The target is an HMA (heavy-metal-associated) domain-containing protein from a flowering plant (Mesangiospermae), and the sequence used may be just one domain of it. The site is a face of beta strands, together with the N-terminus and a proline-rich stretch of the tail.

Target sequence: MDYRLYCMTLRMNIDCNGCYHKIRRALLQMQELESHLIDRKHGRVSVCGAFIPQDVAIKIRKRTNRRVEILEVREAAPPPPPPAAGGGGDGGAGHMA

Starting binder, a nanobody (VHH): QLQLVETGGGLVKPGGSLRLSCVVSGFTLSTAFMAWVRQAPGKELEWVSDIHQRTGRIYYADSVKGRFTISTDNAKNTLYLQMSSLKPEDTAVYYCARIEFSPISITWYWGQGTQVTVSS

A model of the two together, with the target as the first chain:
């Protein structure tokens, strides 16, 4: 399986404290999730990590017994490294003035 | 402020070994998500290995499994890549990277790279 990093935003019903805590516990038990945000007011859960988005959405649905809708998936491919101007790349200094 | 400096590259014959080092500053290594990424001449970037220190999770690309080992020494603020049974296909610039996860985004920080050349 190719290694990929994602951030994903889910819509979930989070209309009570019990709902919030159940979702939070489920997310904290998923080691593939490196970070999360639970937005109660807008009913959204954001997660980032090394995972397959569909598998995570299914796992959250199963662990919380709540409907999960994927709103957005963003793949975070590694950007190219900076040019090899290297350790001398002191914030652009040394170029002029 | 945040710095990653790779060393330990060089020329080695096939079957040989090298240990790459990445000395870091400006962040806490002991909880960091760190990676080694390489780029061979004219090729795309290839993710080699990563370590997430808070969870203990380690990943290796299939092309290096069993030959490369990622590790850290938190007291020295250093990430390592021990490479064994090196092949010409391992020839590349190797970059140390820190991957920072916010609740909604992923940010990459790169070192300058160190050249590894595997040639008879």
């Amino acid at each position: 399986m190719d290694y990929r990093l994602y951030c994903m935003t889910l819509r979930m019903n989070i209309d009570c404290n019990g709902c919030y805590h159940k979702i939070r516990r489920a997310l904290l038990q998923m080691q593939e999730l490196e970070s999360h945000l639970i937005d109660r007011k807008h009913g959204r859960v954001s997660v980032c990590g090394a995972f397959i988005p569909q598998d995570v959405a299914i796992k959250i649905r199963k662990r919380t017994n709540r409907r999960v809708e994927i709103l957005e998936v963003r793949e975070a491919a590694p950007p190219p490294p900076p040019p090899a101007a290297g350790g001398g790349g002191d914030g652009g200094a040394g170029h002029m003035a | 402020q945040l710095q990653l400096v790779e060393t330990g590259g060089g020329l080695v014959k096939p079957g040989g070994s090298l240990r790459l080092s990445c000395v870091v500053s400006g962040f806490t290594l002991s909880t960091a998500f760190m990676a080694w990424v390489r780029q061979a001449p004219g090729k795309e970037l290839e993710w080699v290995s990563d370590i997430h220190q808070r969870t203990g999770r380690i990943y290796y690309a299939d092309s290096v499994k069993g030959r490369f080992t990622i590790s850290t020494d938190n007291a020295k603020n250093t990430l390592y890549l021990q490479m064994s049974s090196l092949k010409p296909e391992d020839t590349a610039v190797y970059y140390c990277a820190r991957i920072e996860f916010s609740p909604i985004s992923i940010t990459w920080y790169w070192g300058q790279g160190t050249q590894v050349t595997v040639s008879s």

Numbering runs sequentially along each chain and follows no antibody scheme. All structures here are predicted, and every binding outcome is computed from them rather than measured.

At the start, the binder's CDR3 lies across the target's strands, around L5, C7, E34, S35, L37 and C48. CDR2 meets target Y3 and E34, while binder L45, Y95, W108 and W110 rest against the tail's prolines.

## Variant 1: S105K

Flag on S105K: possibly no change in predicted affinity. Binder S105, in CDR3, only grazes target C7 and C48, and the much longer lysine does no more. Elsewhere, binder R57 gains a hydrogen bond to target Y3, and binder I106 leaves target C48. The new charge appears to find no partner, and the starting design remains the running best.

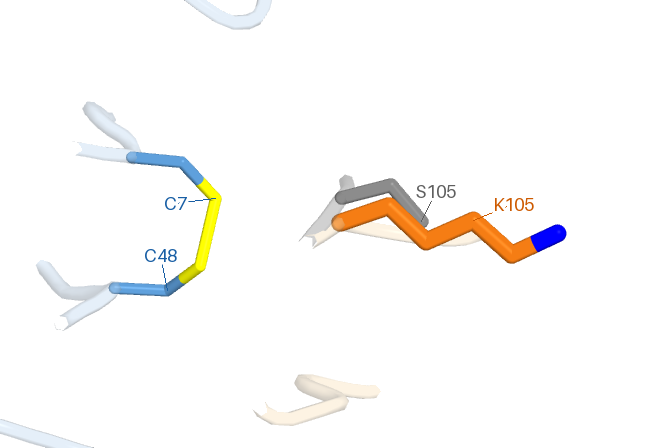
S105K beside target C7 and C48, with the old side chain in gray, the new one in orange and target residues in blue. Dashes in these pictures mark polar contacts in a single prediction; a bond that most other predictions lack is treated as absent in the text.

## Variant 2: P103N

When P103N is introduced, the modelled complex is about as tight as before. Asparagine keeps this CDR3 proline's contact with target L37 and adds a backbone hydrogen bond to target S35. However, binder S102 loses its own bond to S35, and binder W47 and I106 lose some packing. Gains and losses seem to cancel, and proline stays.

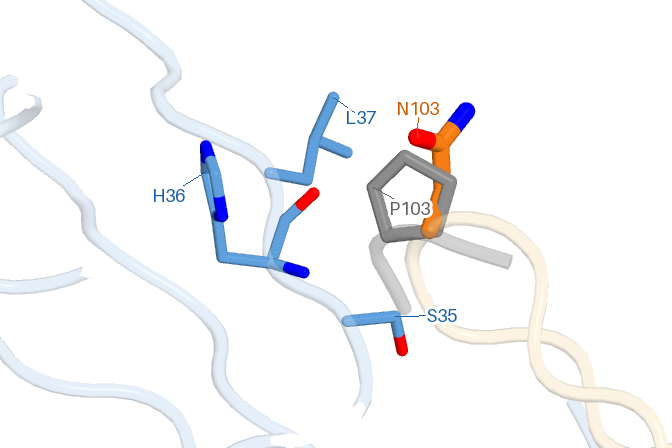
P103N with target S35, H36 and L37.

## Variant 3: D50V

If D50V is applied to the binder, binding is predicted to go up. In CDR2, D50 both hydrogen-bonds to target Y3 and lies against it. Valine keeps only the packing, while binder W47 gains a hydrogen bond to the backbone of Y3. Burying a carboxylate means stripping away its water, so a small nonpolar group plausibly suits this spot better. D50V enters the running best.

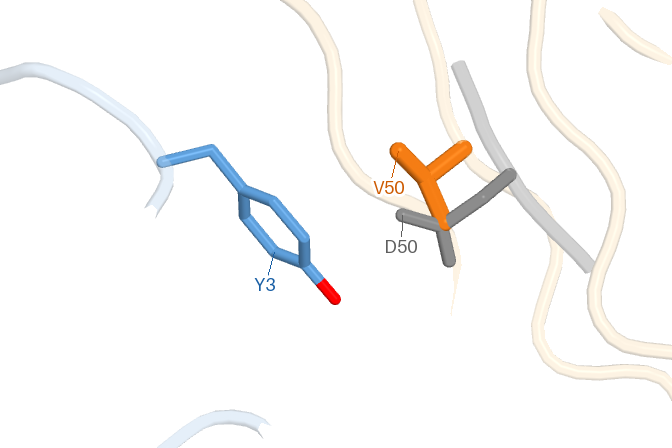
D50V next to target Y3.

## Variant 4: W108Y

Flag on W108Y: computed affinity looks about level. The CDR3 tryptophan rests on target P78 and P79. Tyrosine keeps both, reaches target L5, A76 and A77, and hydrogen-bonds to the backbone of A76. These extra contacts may only compensate for the smaller ring, and the replacement is not kept.

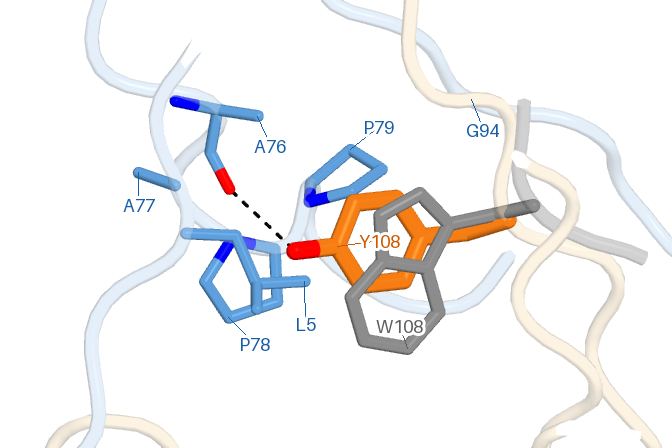
W108Y among target L5, A76, A77, P78 and P79.

## Variant 5: F101V

With F101V introduced, the predicted complex is weaker. Binder F101, in CDR3, spans target L5, E34, C48 and G49, whereas valine reaches only E34 and C48. Binder R54 also loses a salt bridge to target E34. New contacts nearby, including binder F33 on target L5, apparently cannot make up for the missing ring. Phenylalanine stays.

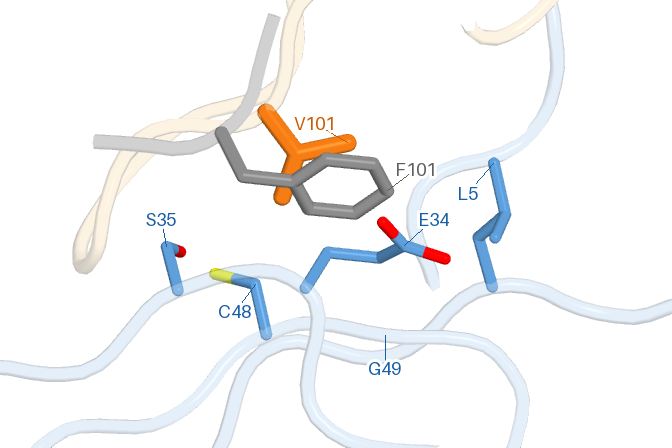
F101V against target L5, E34, S35, C48 and G49.

## Variant 6: S102P

If S102P is applied, binding is expected to stay flat. This CDR3 position hydrogen-bonds to target S35 through its backbone, and proline preserves the bond, which suggests that the serine side chain contributes little. Binder F101 gains a backbone bond to S35, while binder P103 slips off target L37. The running best is unchanged.

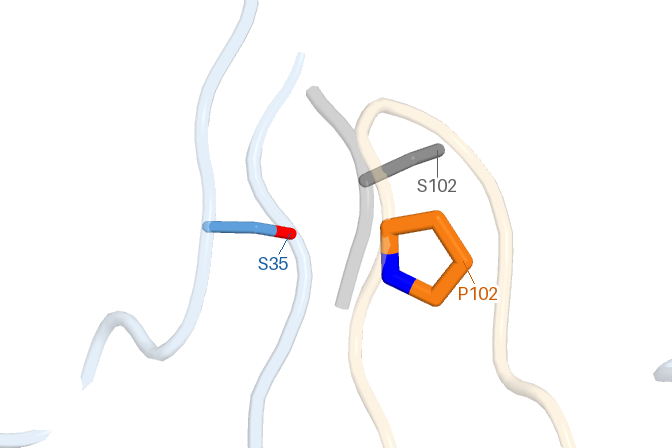
S102P beside target S35.

## Variant 7: F101R

Flag on F101R: a large predicted loss of affinity. The variant cannot be placed reliably on the target, so its contacts are unknown. Arginine might seem a match for nearby target E34, but the phenylalanine it replaces also covers target L5, C48 and G49. That largely nonpolar patch probably accommodates a charge poorly. The replacement is dropped.

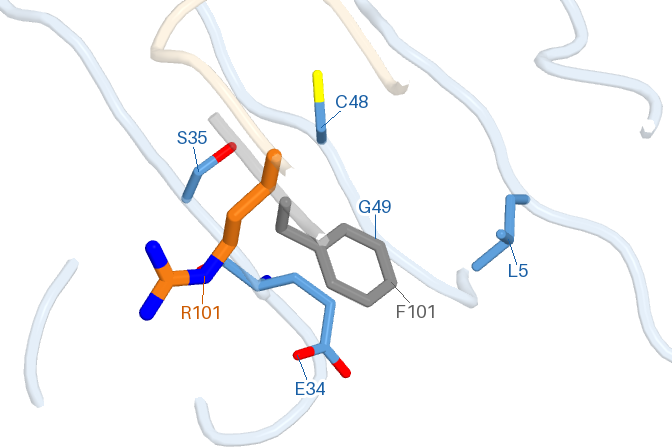
F101R with target L5, E34, S35, C48 and G49.

## Variant 8: S105T

When S105T is introduced, the complex shows no real difference in modelled strength. Threonine skims target C7 and C48 as serine does, and also brushes target H95. As with lysine, the position seems too loosely engaged to matter. The salt bridge from binder R54 to target E34 disappears without evident cost. Serine stays.

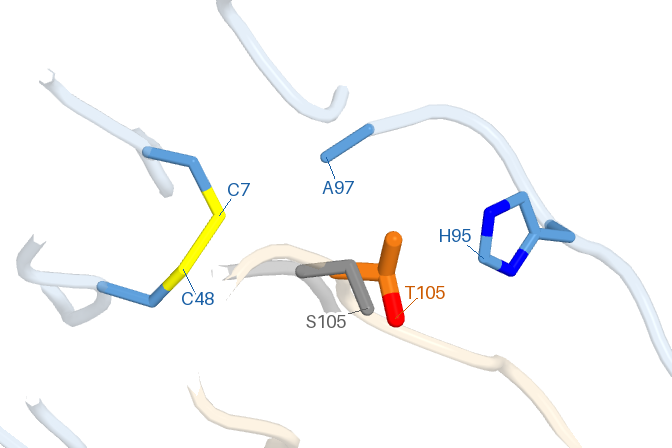
S105T near target C7, C48, H95 and A97.

## Variant 9: F101Y

If F101Y is applied, predicted binding falls sharply. Tyrosine still meets target E34, C48 and G49 but loses L5, and binder F33 comes away from target Y3. These modest shifts do not fully explain so large a drop. One possibility is that the added hydroxyl is buried with neither room nor a partner. The running best keeps F101.

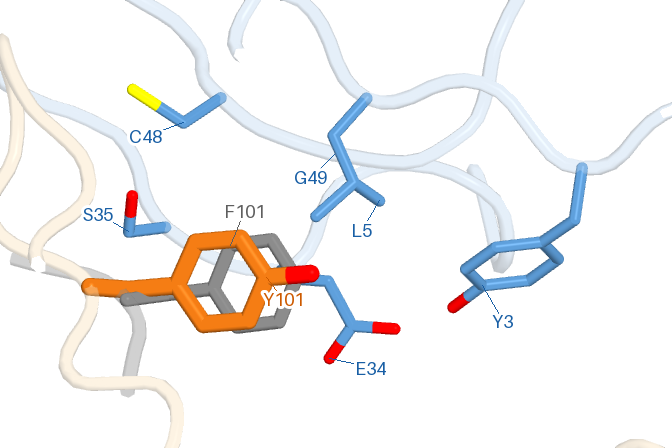
F101Y among target Y3, L5, E34, C48 and G49.

## Variant 10: P103G

Flag on P103G: a predicted gain in affinity. Glycine gives up proline's contact with target L37 and takes over the backbone hydrogen bond to target S35 from binder S102. Binder F101 also leaves target G49, and binder I106 leaves target L5.

Asparagine makes the same bond to S35 without benefit, so the bond alone is no explanation. Glycine may instead let CDR3 lie against the strand with less strain, since it allows backbone angles that other residues disfavor. P103G joins D50V in the running best.

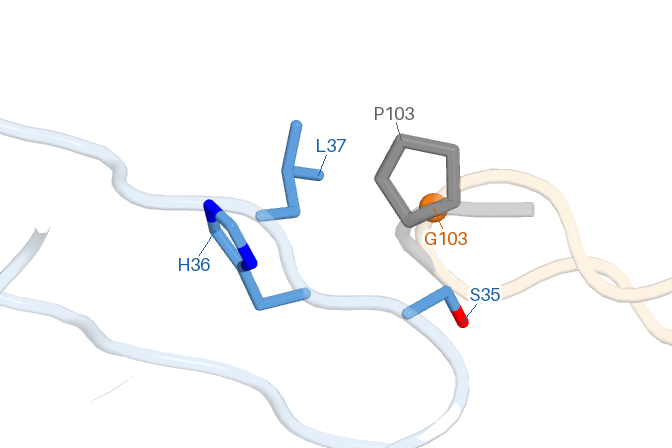
P103G with target S35, H36 and L37.

## Variant 11: T55S

With T55S introduced, the complex is predicted to be about equally tight. Both threonine and serine touch target Q31 from CDR2, so the threonine methyl group looks dispensable. Binder H52 loses its packing against target E34, with little apparent effect. The replacement is not carried forward.

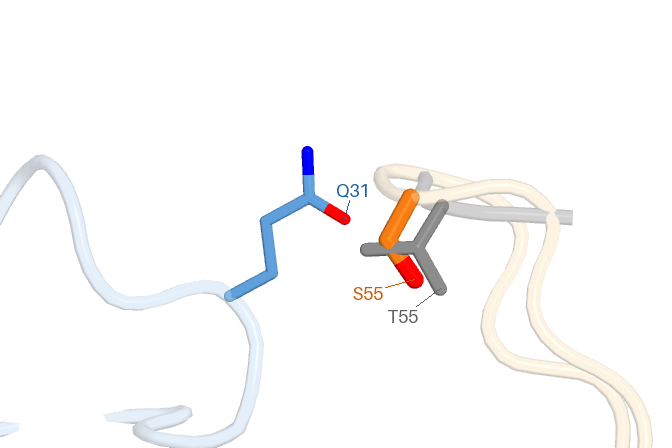
T55S next to target Q31.

## Variant 12: Y109W

If Y109W is applied, computed binding holds steady. Binder Y109, in CDR3, has no consistent contact with the target, while tryptophan reaches target H95. Binder L4, W108 and W110 also pick up contacts with target A97, H95 and G94, respectively. This glycine-rich end of the target is probably mobile, so holding it may earn little. Tyrosine stays.

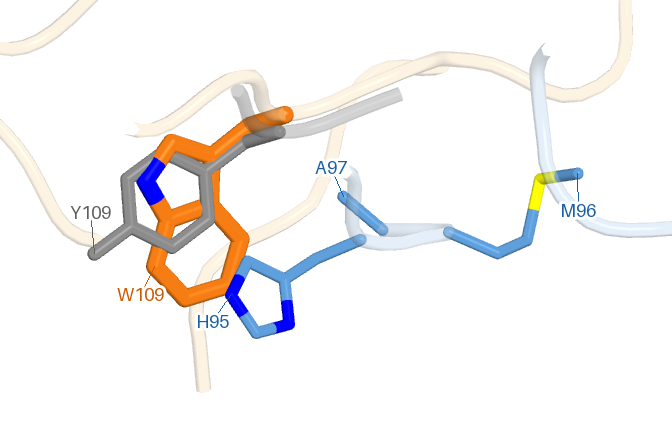
Y109W near target H95, M96 and A97.

## Variant 13: W108F

Flag on W108F: little or no effect on predicted affinity. Phenylalanine covers target P78 and P79 just as tryptophan does. Binder Y59 gains a hydrogen bond to the backbone of target M1, and binder H52 loses packing against target E34. Together with the tyrosine variant, this suggests that the prolines accept any of these aromatic faces. W108 is retained.

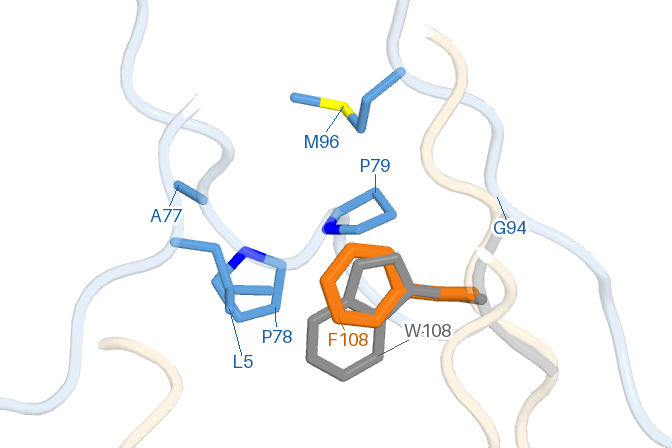
W108F among target L5, A77, P78 and P79.

## Variant 14: Y59W

When Y59W is introduced, the modelled complex is neither clearly tighter nor weaker. Either ring at this CDR2 position leans on target Y3, and no other contact changes. The larger indole seems to find no additional surface to cover, so the running best keeps tyrosine.

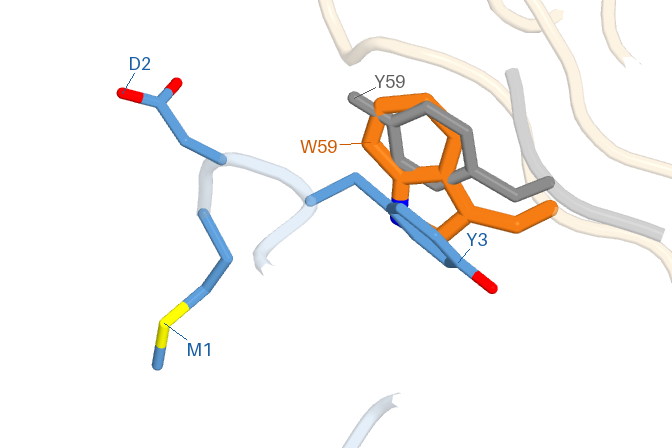
Y59W beside target M1, D2 and Y3.

## Variant 15: F101D

If F101D is applied, binding is expected to drop steeply. No dependable bound arrangement emerges for this variant. Aspartate removes the ring that covers target L5, E34 and C48, and would put a negative charge close to that of E34. Lost packing and repulsion are both plausible causes. The replacement is discarded.

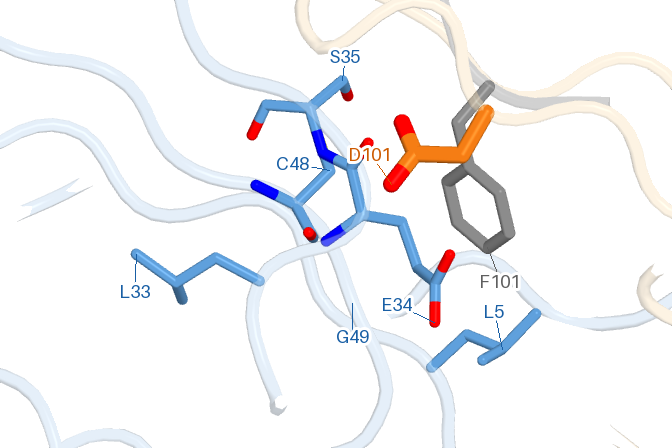
F101D, laid onto the earlier design's pose, with target L5, E34, S35, C48 and G49.

## Variant 16: H52R

Flag on H52R: a gain in computed affinity. In CDR2, histidine touches target E34 and hydrogen-bonds to it. Arginine forms a salt bridge with E34 and also donates a hydrogen bond to the backbone of target Q31, while binder Y59 gains one to the backbone of target M1. Arginine's reach and positive charge likely suit this acidic spot. H52R is carried forward with D50V and P103G.

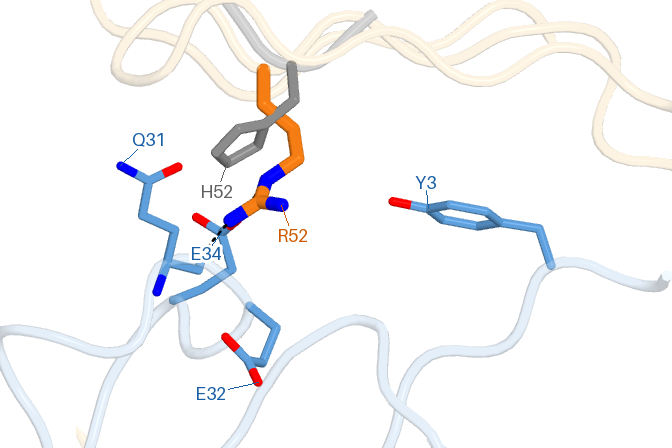
H52R with target Y3, Q31, E32 and E34.

## Variant 17: L29S

When L29S is introduced, the complex is predicted to weaken. Neither residue at this CDR1 position makes lasting contact with the target, so the effect appears indirect. Binder W47, D62 and F101 lose contacts with target P78, M1 and C48, respectively, while binder F33 gains target L5 and A50. Leucine may anchor CDR1 in the nanobody's core and so support the binding surface. It stays.

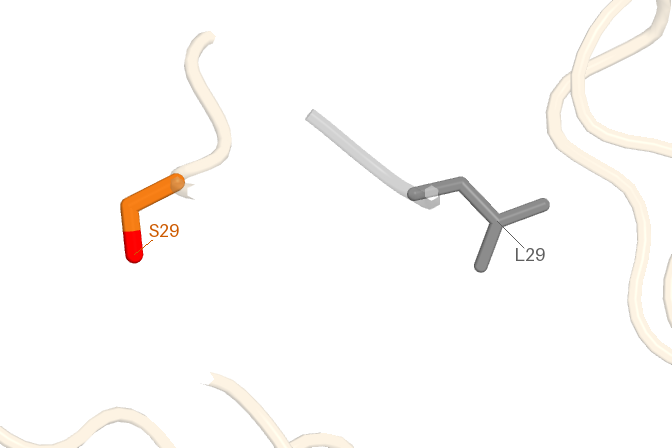
L29S, with the old binder laid onto the new pose and no target residue close enough to draw.

## Variant 18: I104F

If I104F is applied, modelled binding goes down. Binder I104, in CDR3, sits against target L37 and makes a backbone hydrogen bond to target R74. Phenylalanine trades both for contacts with target C7 and S46, and binder D62 loses its bond to target M1. The bulkier ring seems to pull the loop from its seat, and the replacement is not kept.

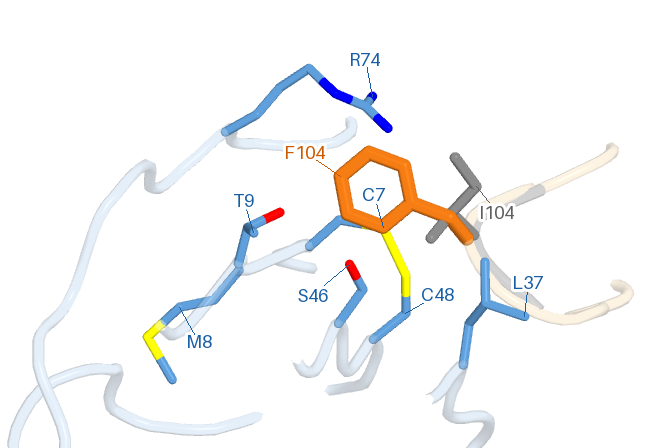
I104F among target C7, L37, S46, C48 and R74.

## The resulting design and what the target wants

The overall best design carries D50V, P103G and H52R. It is predicted to bind far better than the starting nanobody, and its interface is modelled with confidence.

Final sequence: QLQLVETGGGLVKPGGSLRLSCVVSGFTLSTAFMAWVRQAPGKELEWVSVIRQRTGRIYYADSVKGRFTISTDNAKNTLYLQMSSLKPEDTAVYYCARIEFSGISITWYWGQGTQVTVSS

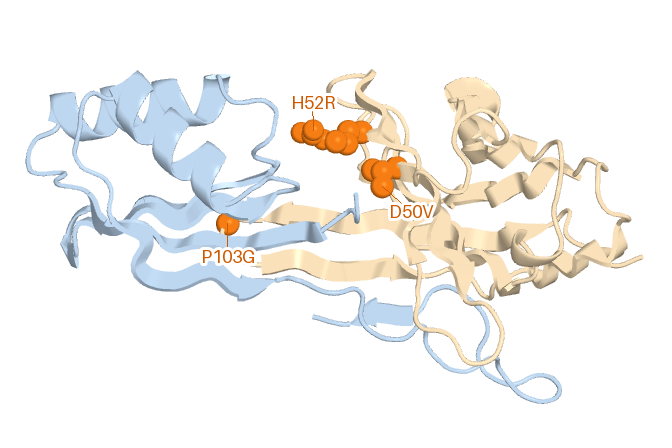
The whole final complex, with the target in pale blue, the binder in pale orange and the side chains that differ from the start as orange spheres.

On the target's strands, the predictions favor phenylalanine at binder position 101, covering target L5, E34 and C48. Along the same loop, they favor glycine at 103 and isoleucine at 104, whose backbones bond to target S35 and R74. Around target Y3, they favor a small nonpolar residue at binder position 50, accompanied by the rings of binder F33, W47 and Y59. Target E34 is best matched by arginine at binder position 52.

The target's prolines lie against binder L45, Y95, W108 and W110, and of these only 108 is varied, with tryptophan, tyrosine and phenylalanine serving about equally. The replacements tried at binder 55, 59, 102, 105 and 109 make little predicted difference, even when they add contacts with the target's far tail.

The predictions argue against aspartate at binder 50, a smaller, charged or hydroxyl-bearing side chain at 101, a bulky ring at 104, and a small polar residue in place of L29.